Engineer: The binder covers a largely hydrophobic, helical surface on the target, a PadR N-terminal domain-containing transcription regulator from Thermofilaceae.

The target sequence is MSVEPTQDKKMQTTREKIRVNTIVKLYTLILLAEGDKHGYELMRRLEQMIGVPVGPSQIYPFLKSLEKAGFLVSKEAGSRDKRVYSLTPQGLEFLKEVLENSLNVIQTAIKIIGREKVCLP

The starting design, a 64-residue minibinder with two helices, is SGAANMSPKTKAEFEKLLRRSQRALRELQRAVAKIESPVSKKNFGAFARQVAKLLKAVKRILAQ

The two are predicted to dock like this:
Amino acid sequence: MSVEPTQDKKMQTTREKIRVNTIVKLYTLILLAEGDKHGYELMRRLEQMIGVPVGPSQIYPFLKSLEKAGFLVSKEAGSRDKRVYSLTPQGLEFLKEVLENSLNVIQTAIKIIGREKVCLP
Amino acid sequence: SGAANMSPKTKAEFEKLLRRSQRALRELQRAVAKIESPVSKKNFGAFARQVAKLLKAVKRILAQ
């Protein structure tokens, strides 16, 4: 997606704190689209899907940013300090948009390759 | 949970999007195979491999 490192110093700092691998972000949205999950379950499932551990410092800032944007909500569940994360309708629409944009990028790449006249010396 | 649970209709929409993306990926891979420039072939090839990895993950989740 787009990167804007010089437009806003506040945005730059915020993005540095949310610098989570893009694939982790997408998988998190997909897992929440499957159904509500505790943060612990998200980390476990992300590790299974990605093949490397995903720890609290990597995932919770991202979950917080998603909640701030209205893409998910969280609620304490049970008698312990456990949070259940749920994708909102806005969050599901966001995931659809990201996947649709990814498809458009693929299709654009195909057109660029075909139009570049790969007639190179 | 409530509002964000994936309904059968929503799941079907994601499955349709996945199938479309998989077809596009195959077309991309064929296009990359035809690239003569080594630099362009390497860059677009890496992009195609990243897309394939993503779609495999989406497929795995939808297949449960």

Analyst: That surface is rich in leucine and isoleucine, with charged residues along its edges. Every structure and binding effect I describe comes from computational prediction, with nothing measured.

Engineer: Would tyrosine in place of Lys34, with tryptophan in place of Phe44, strengthen the binder's grip?

Analyst: Yes, predicted binding strengthens, and both substitutions enter the running best. In the first helix, Lys34 has no lasting partner, whereas tyrosine lies against target Lys117. In the second, tryptophan keeps phenylalanine's contacts with target Ala109 and Ile113 and adds Ile112. Both may bury more surface, but this step cannot divide the credit.

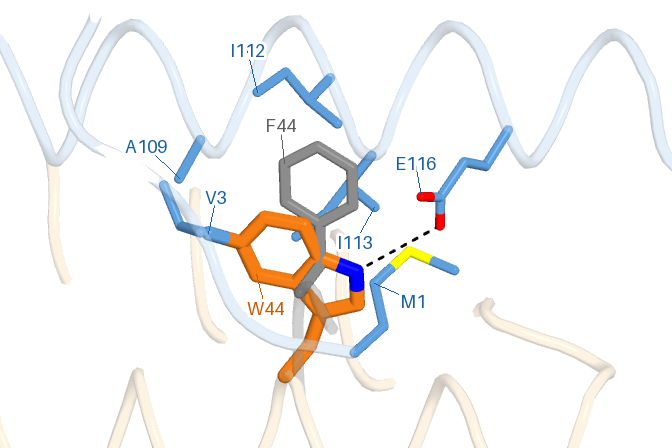
Tryptophan (orange) in place of binder Phe44 (gray), with target residues in blue, including Ala109, Ile112 and Ile113. Dashes in these pictures mark polar contacts in a single prediction; the text follows the consensus of the predictions, so the two can differ.

Engineer: Does binding get worse or better with valine in place of Leu28?

Analyst: Far worse, the prediction says, so leucine stays. Either side chain reaches from the first helix to target Ile110, and binder Ala24 and Glu27 even gain contacts with target Ile106 and Ile110, respectively. The contacts don't explain the drop.

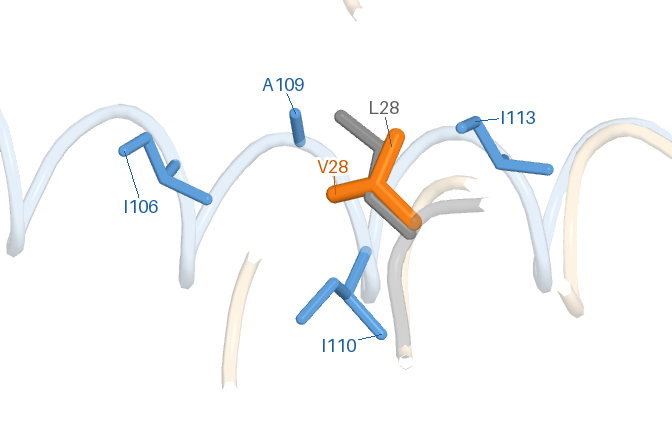
Valine in place of binder Leu28, with target Ile106, Ile110 and Ile113.

Engineer: Is phenylalanine in place of Lys53, with arginine in place of Ala57, a gain-of-affinity pair?

Analyst: No, predicted affinity falls sharply, and neither is kept. In the second helix, Lys53 hydrogen-bonds to the backbone of target Met49, while Ala57 grazes target Tyr27, Ile30 and Met49. The variant cannot be placed reliably. Losing that bond or crowding a long, charged side chain into alanine's space might be responsible.

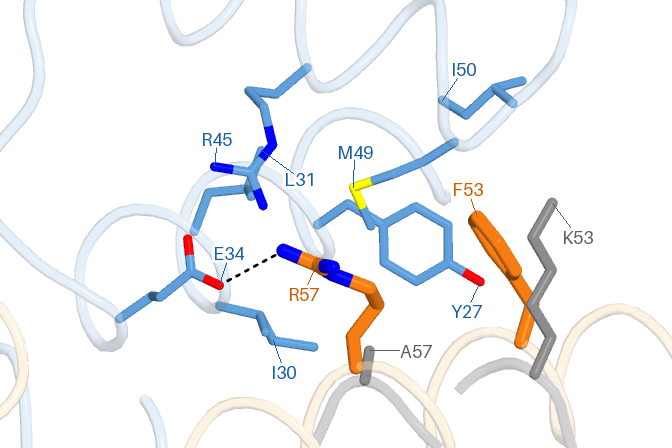
Phenylalanine and arginine in place of binder Lys53 and Ala57, with target Tyr27, Ile30 and Met49.

Engineer: Is the variant with phenylalanine in place of Glu36 a stronger or weaker binder than the running best?

Analyst: Much weaker, as modelled, so it is dropped. Glu36 sits in the binder's connecting loop without a consistent target partner, and with phenylalanine the binding arrangement becomes uncertain. No lost contact explains this, though an exposed loop may prefer a charged residue to an oily ring.

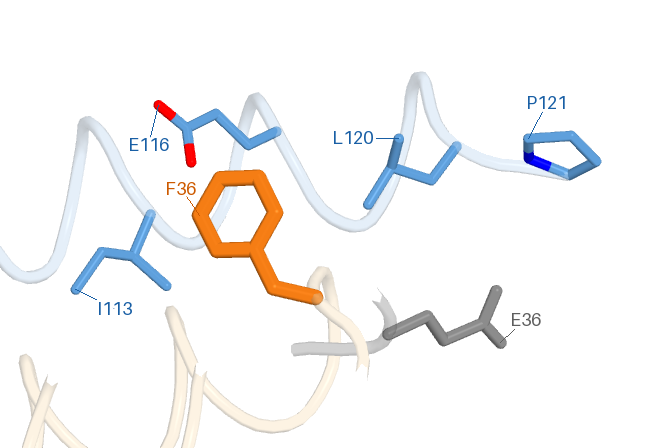
Phenylalanine in place of binder Glu36, overlaid on the earlier design's pose, with target Ile113, Glu116 and Leu120.

Engineer: Up, down, or flat: how does tyrosine in place of Gln64 affect binding?

Analyst: Down, steeply, in the prediction, so glutamine remains. This last binder residue only brushes target Glu34, and the variant has no dependable placement. So light a contact leaves the size of the loss unexplained.

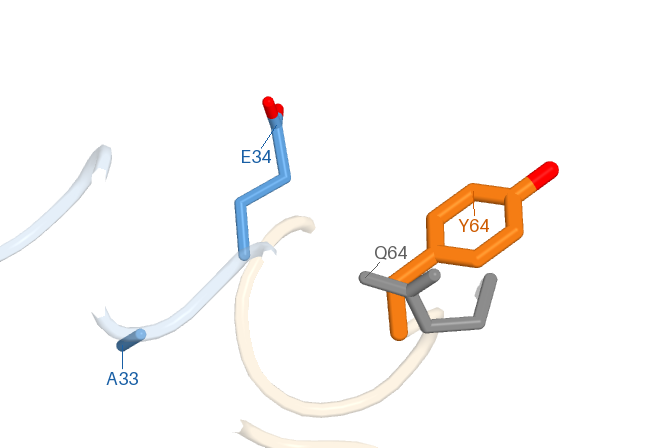
Tyrosine in place of binder Gln64, with target Ala33 and Glu34.

Engineer: Would threonine in place of Leu54 strengthen the grip?

Analyst: Yes, the modelled grip tightens, and threonine joins the running best. Leucine, in the second helix, rests on target Leu26. Threonine instead meets target Tyr27 and hydrogen-bonds to it. Binder Gln50 also bonds to that tyrosine and touches target Ile23, and binder Lys53 settles against the tyrosine too, although binder Ile61 loses target Ile30. A small polar side chain seems to suit a partner that offers both a ring and a hydroxyl.

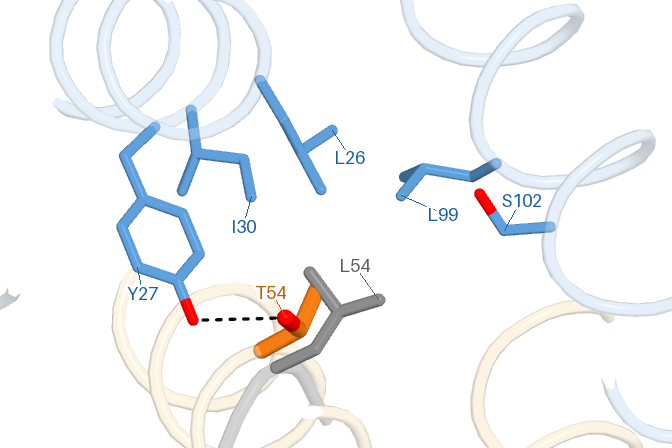
Threonine in place of binder Leu54, with target Leu26, Tyr27 and Ile30.

Engineer: Does binding get worse or better with leucine in place of Ala31 and serine in place of Gln50?

Analyst: Much worse, by prediction, and both are discarded. In the first helix, leucine adds target Ile110 to alanine's contact with Ile113, but binder Leu28 loses target Ile106. Serine gives up glutamine's contacts with target Ile23 and Tyr27, bonding to the backbone of target Met1 instead. Disturbed packing or serine's shorter reach could be the cause.

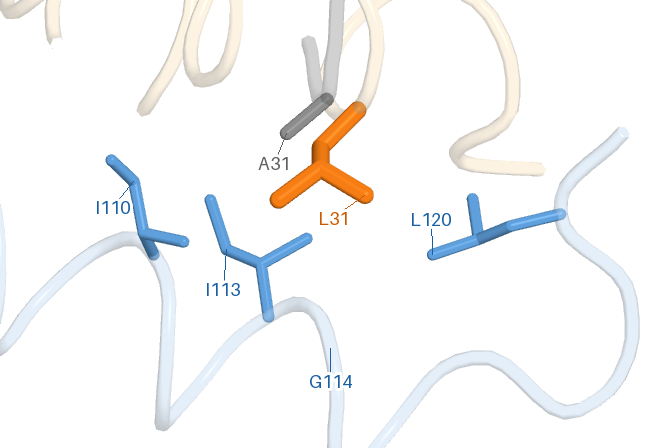
Leucine in place of binder Ala31, with target Ile110 and Ile113.

Engineer: Is histidine in place of Phe47 a gain-of-affinity substitution?

Analyst: No, computed affinity is about unchanged, so phenylalanine stays. Its ring, on the second helix, leans on target Val105, while the more polar histidine only skims Val105 and Ala109. Changes elsewhere may balance out: binder Ser40 gains a hydrogen bond to target Glu116, while binder Arg60 loses its salt bridge to target Glu34.

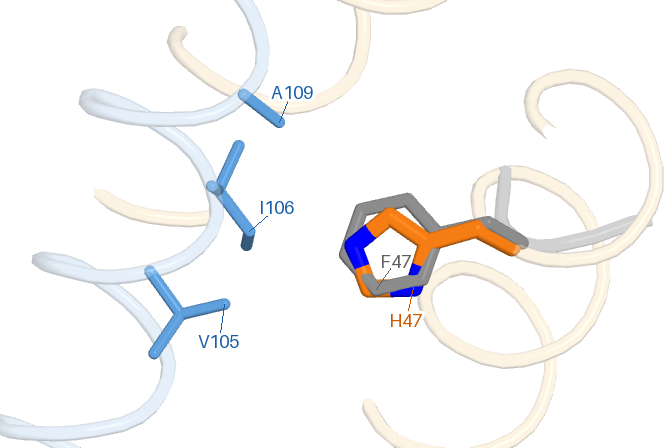
Histidine in place of binder Phe47, with target Val105, Ile106 and Ala109.

Engineer: With glutamate in place of Tyr34, is the binder stronger or weaker than the running best?

Analyst: Far weaker, as predicted, so tyrosine is retained. In the running best it lies against target Pro121. Glutamate hardly reaches target Lys117, and binder Lys53 loses target Tyr27. A broad ring apparently serves this edge better than a negative charge, even with a lysine nearby.

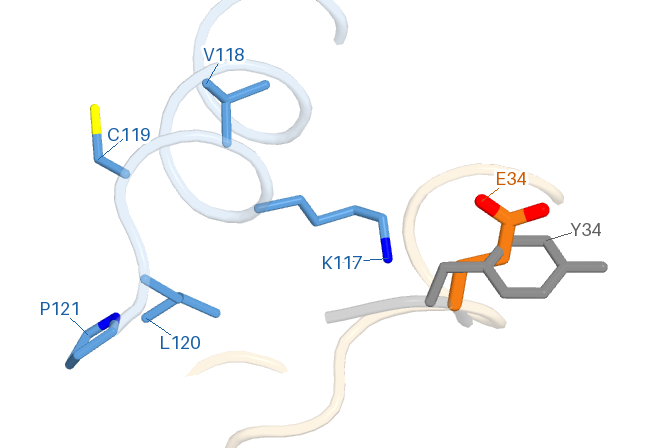
Glutamate in place of binder Tyr34, with target Lys117 and Pro121.

Engineer: Up, down, or flat for tryptophan in place of Val51?

Analyst: Down, in the model, and valine stays. From the second helix, valine contacts target Ile106, and tryptophan adds target Leu26 and Ser102. Yet binder Gln50 and Lys53 let go of target Tyr27, and binder Arg60 loses its salt bridge. The bulky ring may shift the helix, costing more than it adds.

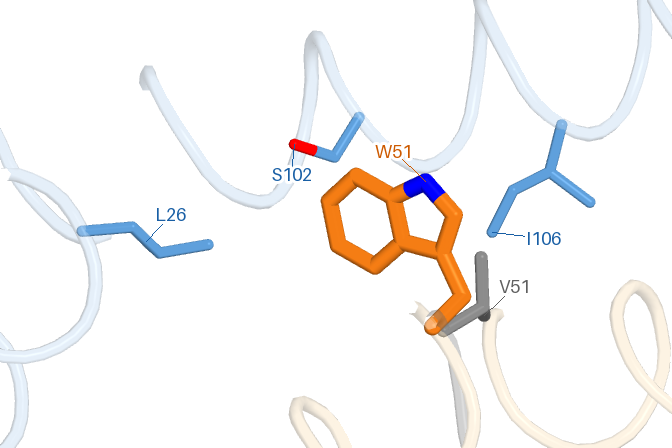
Tryptophan in place of binder Val51, with target Leu26, Ser102 and Ile106.

Engineer: Would tyrosine in place of Phe47, with methionine in place of Ile61, strengthen the grip?

Analyst: Yes, binding is predicted to strengthen, and both carry forward. Tyrosine trades contact with target Val105 for a hydrogen bond to the backbone of target Ile106. Near the second helix's end, flexible methionine keeps isoleucine's contacts with target Ala33 and Glu34 and adds Ile30, which binder Ala57 and Val58 now touch too. Covering that hydrophobic residue plausibly helps, though neither substitution is tested alone.

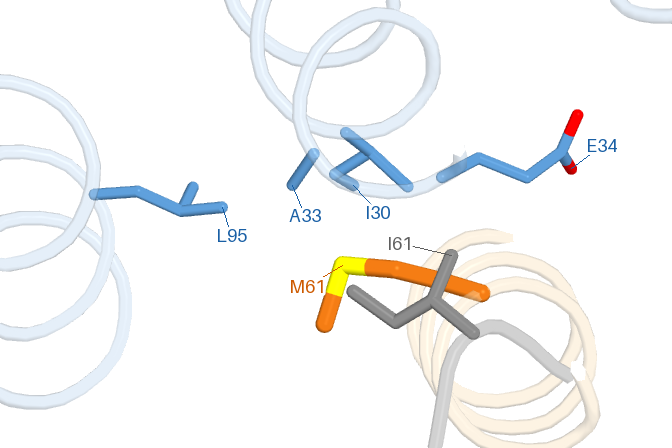
Methionine in place of binder Ile61, with target Ile30, Ala33 and Glu34.

Engineer: Is binding worse or better with leucine in place of Tyr47 and isoleucine in place of Thr54?

Analyst: Worse is the expectation, so the running best stands. Leucine makes only glancing contact with target Ala109, and isoleucine sits against target Leu26 and Tyr27. Both hydroxyls disappear, along with their hydrogen bonds to target Ile106 and Tyr27. Either loss could matter.

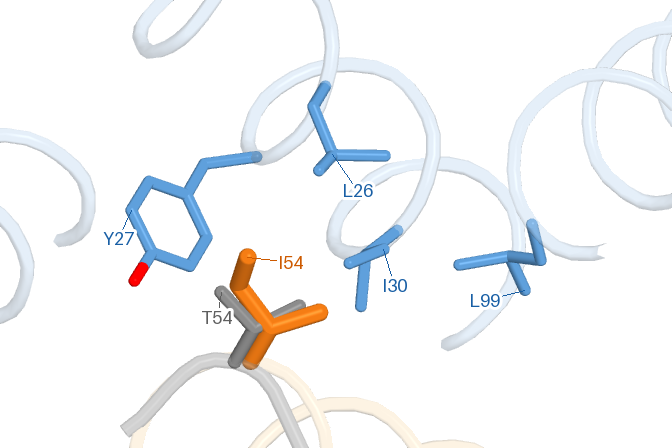
Isoleucine in place of binder Thr54, with target Leu26 and Tyr27.

Engineer: Is valine in place of Leu28, with methionine in place of Ala31, a gain-of-affinity pair?

Analyst: No, predicted affinity holds roughly level, and the pair is set aside. Position 28 keeps target Ile110 but exchanges Ile106 for Ile113, while position 31 adds target Ile110 to Ile113. Binder Tyr47 loses its hydrogen bond. Since valine alone fares badly, methionine may compensate for its smaller size, though the surrounding design has also changed.

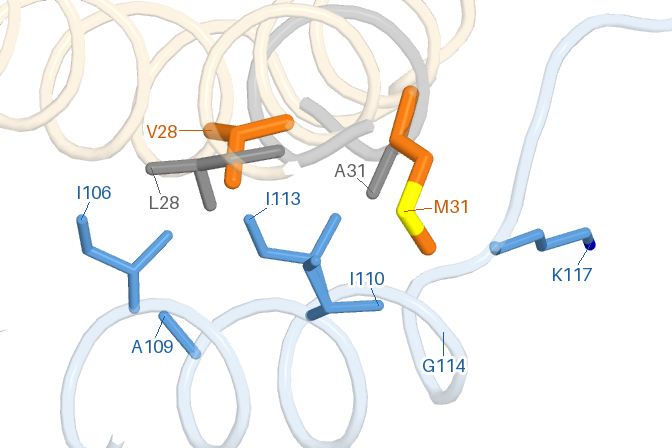
Valine and methionine in place of binder Leu28 and Ala31, with target Ile106, Ile110 and Ile113.

Engineer: Is the variant with phenylalanine in place of Trp44 stronger or weaker than the running best?

Analyst: Neither, it is modelled about on par, and tryptophan stays. Both rings cover target Ala109, Ile112 and Ile113, so the smaller seems sufficient here. That hints that binder Tyr34 matters more in the first step's gain.

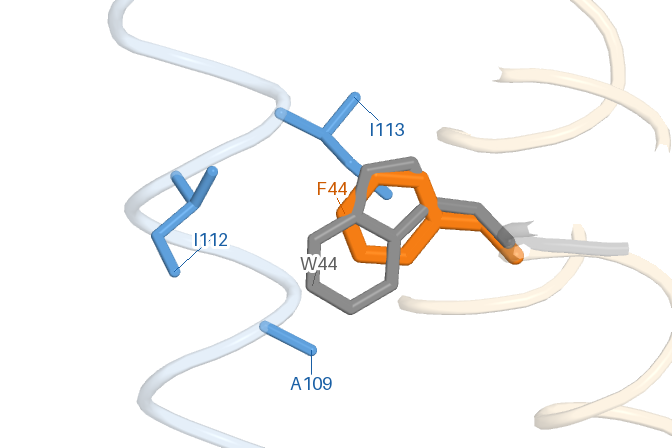
Phenylalanine in place of binder Trp44, with target Ala109, Ile112 and Ile113.

Engineer: Up, down, or flat for phenylalanine in place of Tyr47 and tyrosine in place of Lys53?

Analyst: Flat, as computed, so neither is adopted. Phenylalanine rests on target Val105 and Ala109, and the new tyrosine lightly meets target Tyr27 and Met49. The hydrogen bonds to the target backbone at Ile106 and Met49 both vanish, suggesting that neither is indispensable.

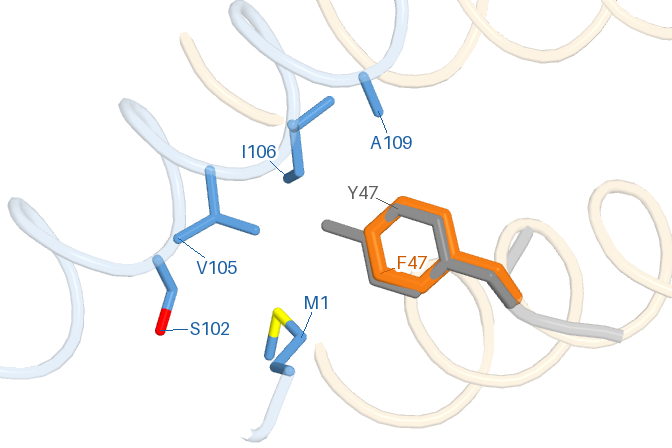
Phenylalanine in place of binder Tyr47, with target Val105, Ile106 and Ala109.

Engineer: Does binding get worse or better with leucine in place of Arg20 and valine in place of Ile35?

Analyst: Most likely neither, by prediction, and the running best is unchanged. Position 20, in the first helix, loosens against target Leu103, as does loop position 35 against target Ile113. A new backbone hydrogen bond between binder Tyr34 and target Lys117 may offset this, or those contacts may contribute little.

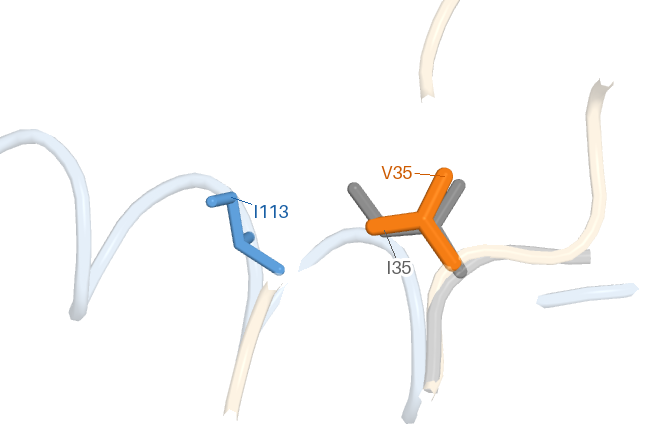
Valine in place of binder Ile35, with target Ile113.

Engineer: Which design is best overall?

Analyst: The one carrying Tyr34, Trp44, Tyr47, Thr54 and Met61, which is predicted to bind far better than the start, with a confidently modelled interface.

Its sequence is SGAANMSPKTKAEFEKLLRRSQRALRELQRAVAYIESPVSKKNWGAYARQVAKTLKAVKRMLAQ

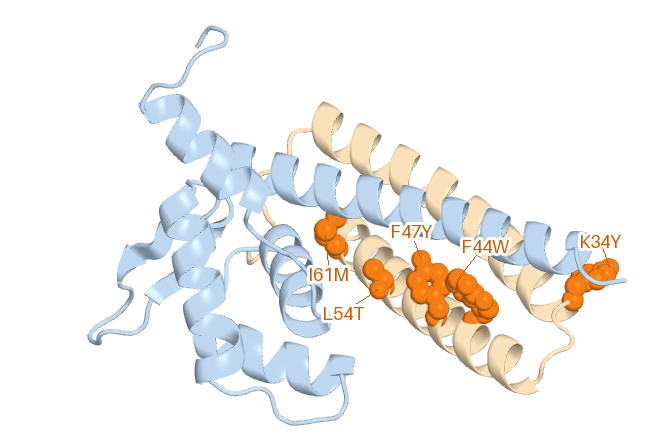
The final complex, with the target pale blue, the binder pale orange and side chains that differ from the start as orange spheres.

Engineer: What does this target want from a binder?

Analyst: The predictions favor hydrophobic coverage with polar contacts at its edges. Binder Phe14 and Leu17 cover the target's leucines from Leu92 to Leu103, and binder Glu13 and Arg60 pair with target Lys96 and Glu34, though none of these is varied. Binder Leu28, a compact Val51 and either aromatic ring tried at 44 cover the target from Ile106 to Ile113, with binder Tyr34 at the rim. Binder Gln50 and Thr54 offer hydrogen bonds to target Tyr27, while binder Ala57, Val58 and Met61 surround target Ile30. Binder position 47 accepts several rings.

On the binder, the predictions disfavor tryptophan at 51, glutamate at 34, valine alone at 28, and the aromatics tried at 36 and 64. Added contact appears to be a poor trade when it disturbs the polar contacts around target Tyr27.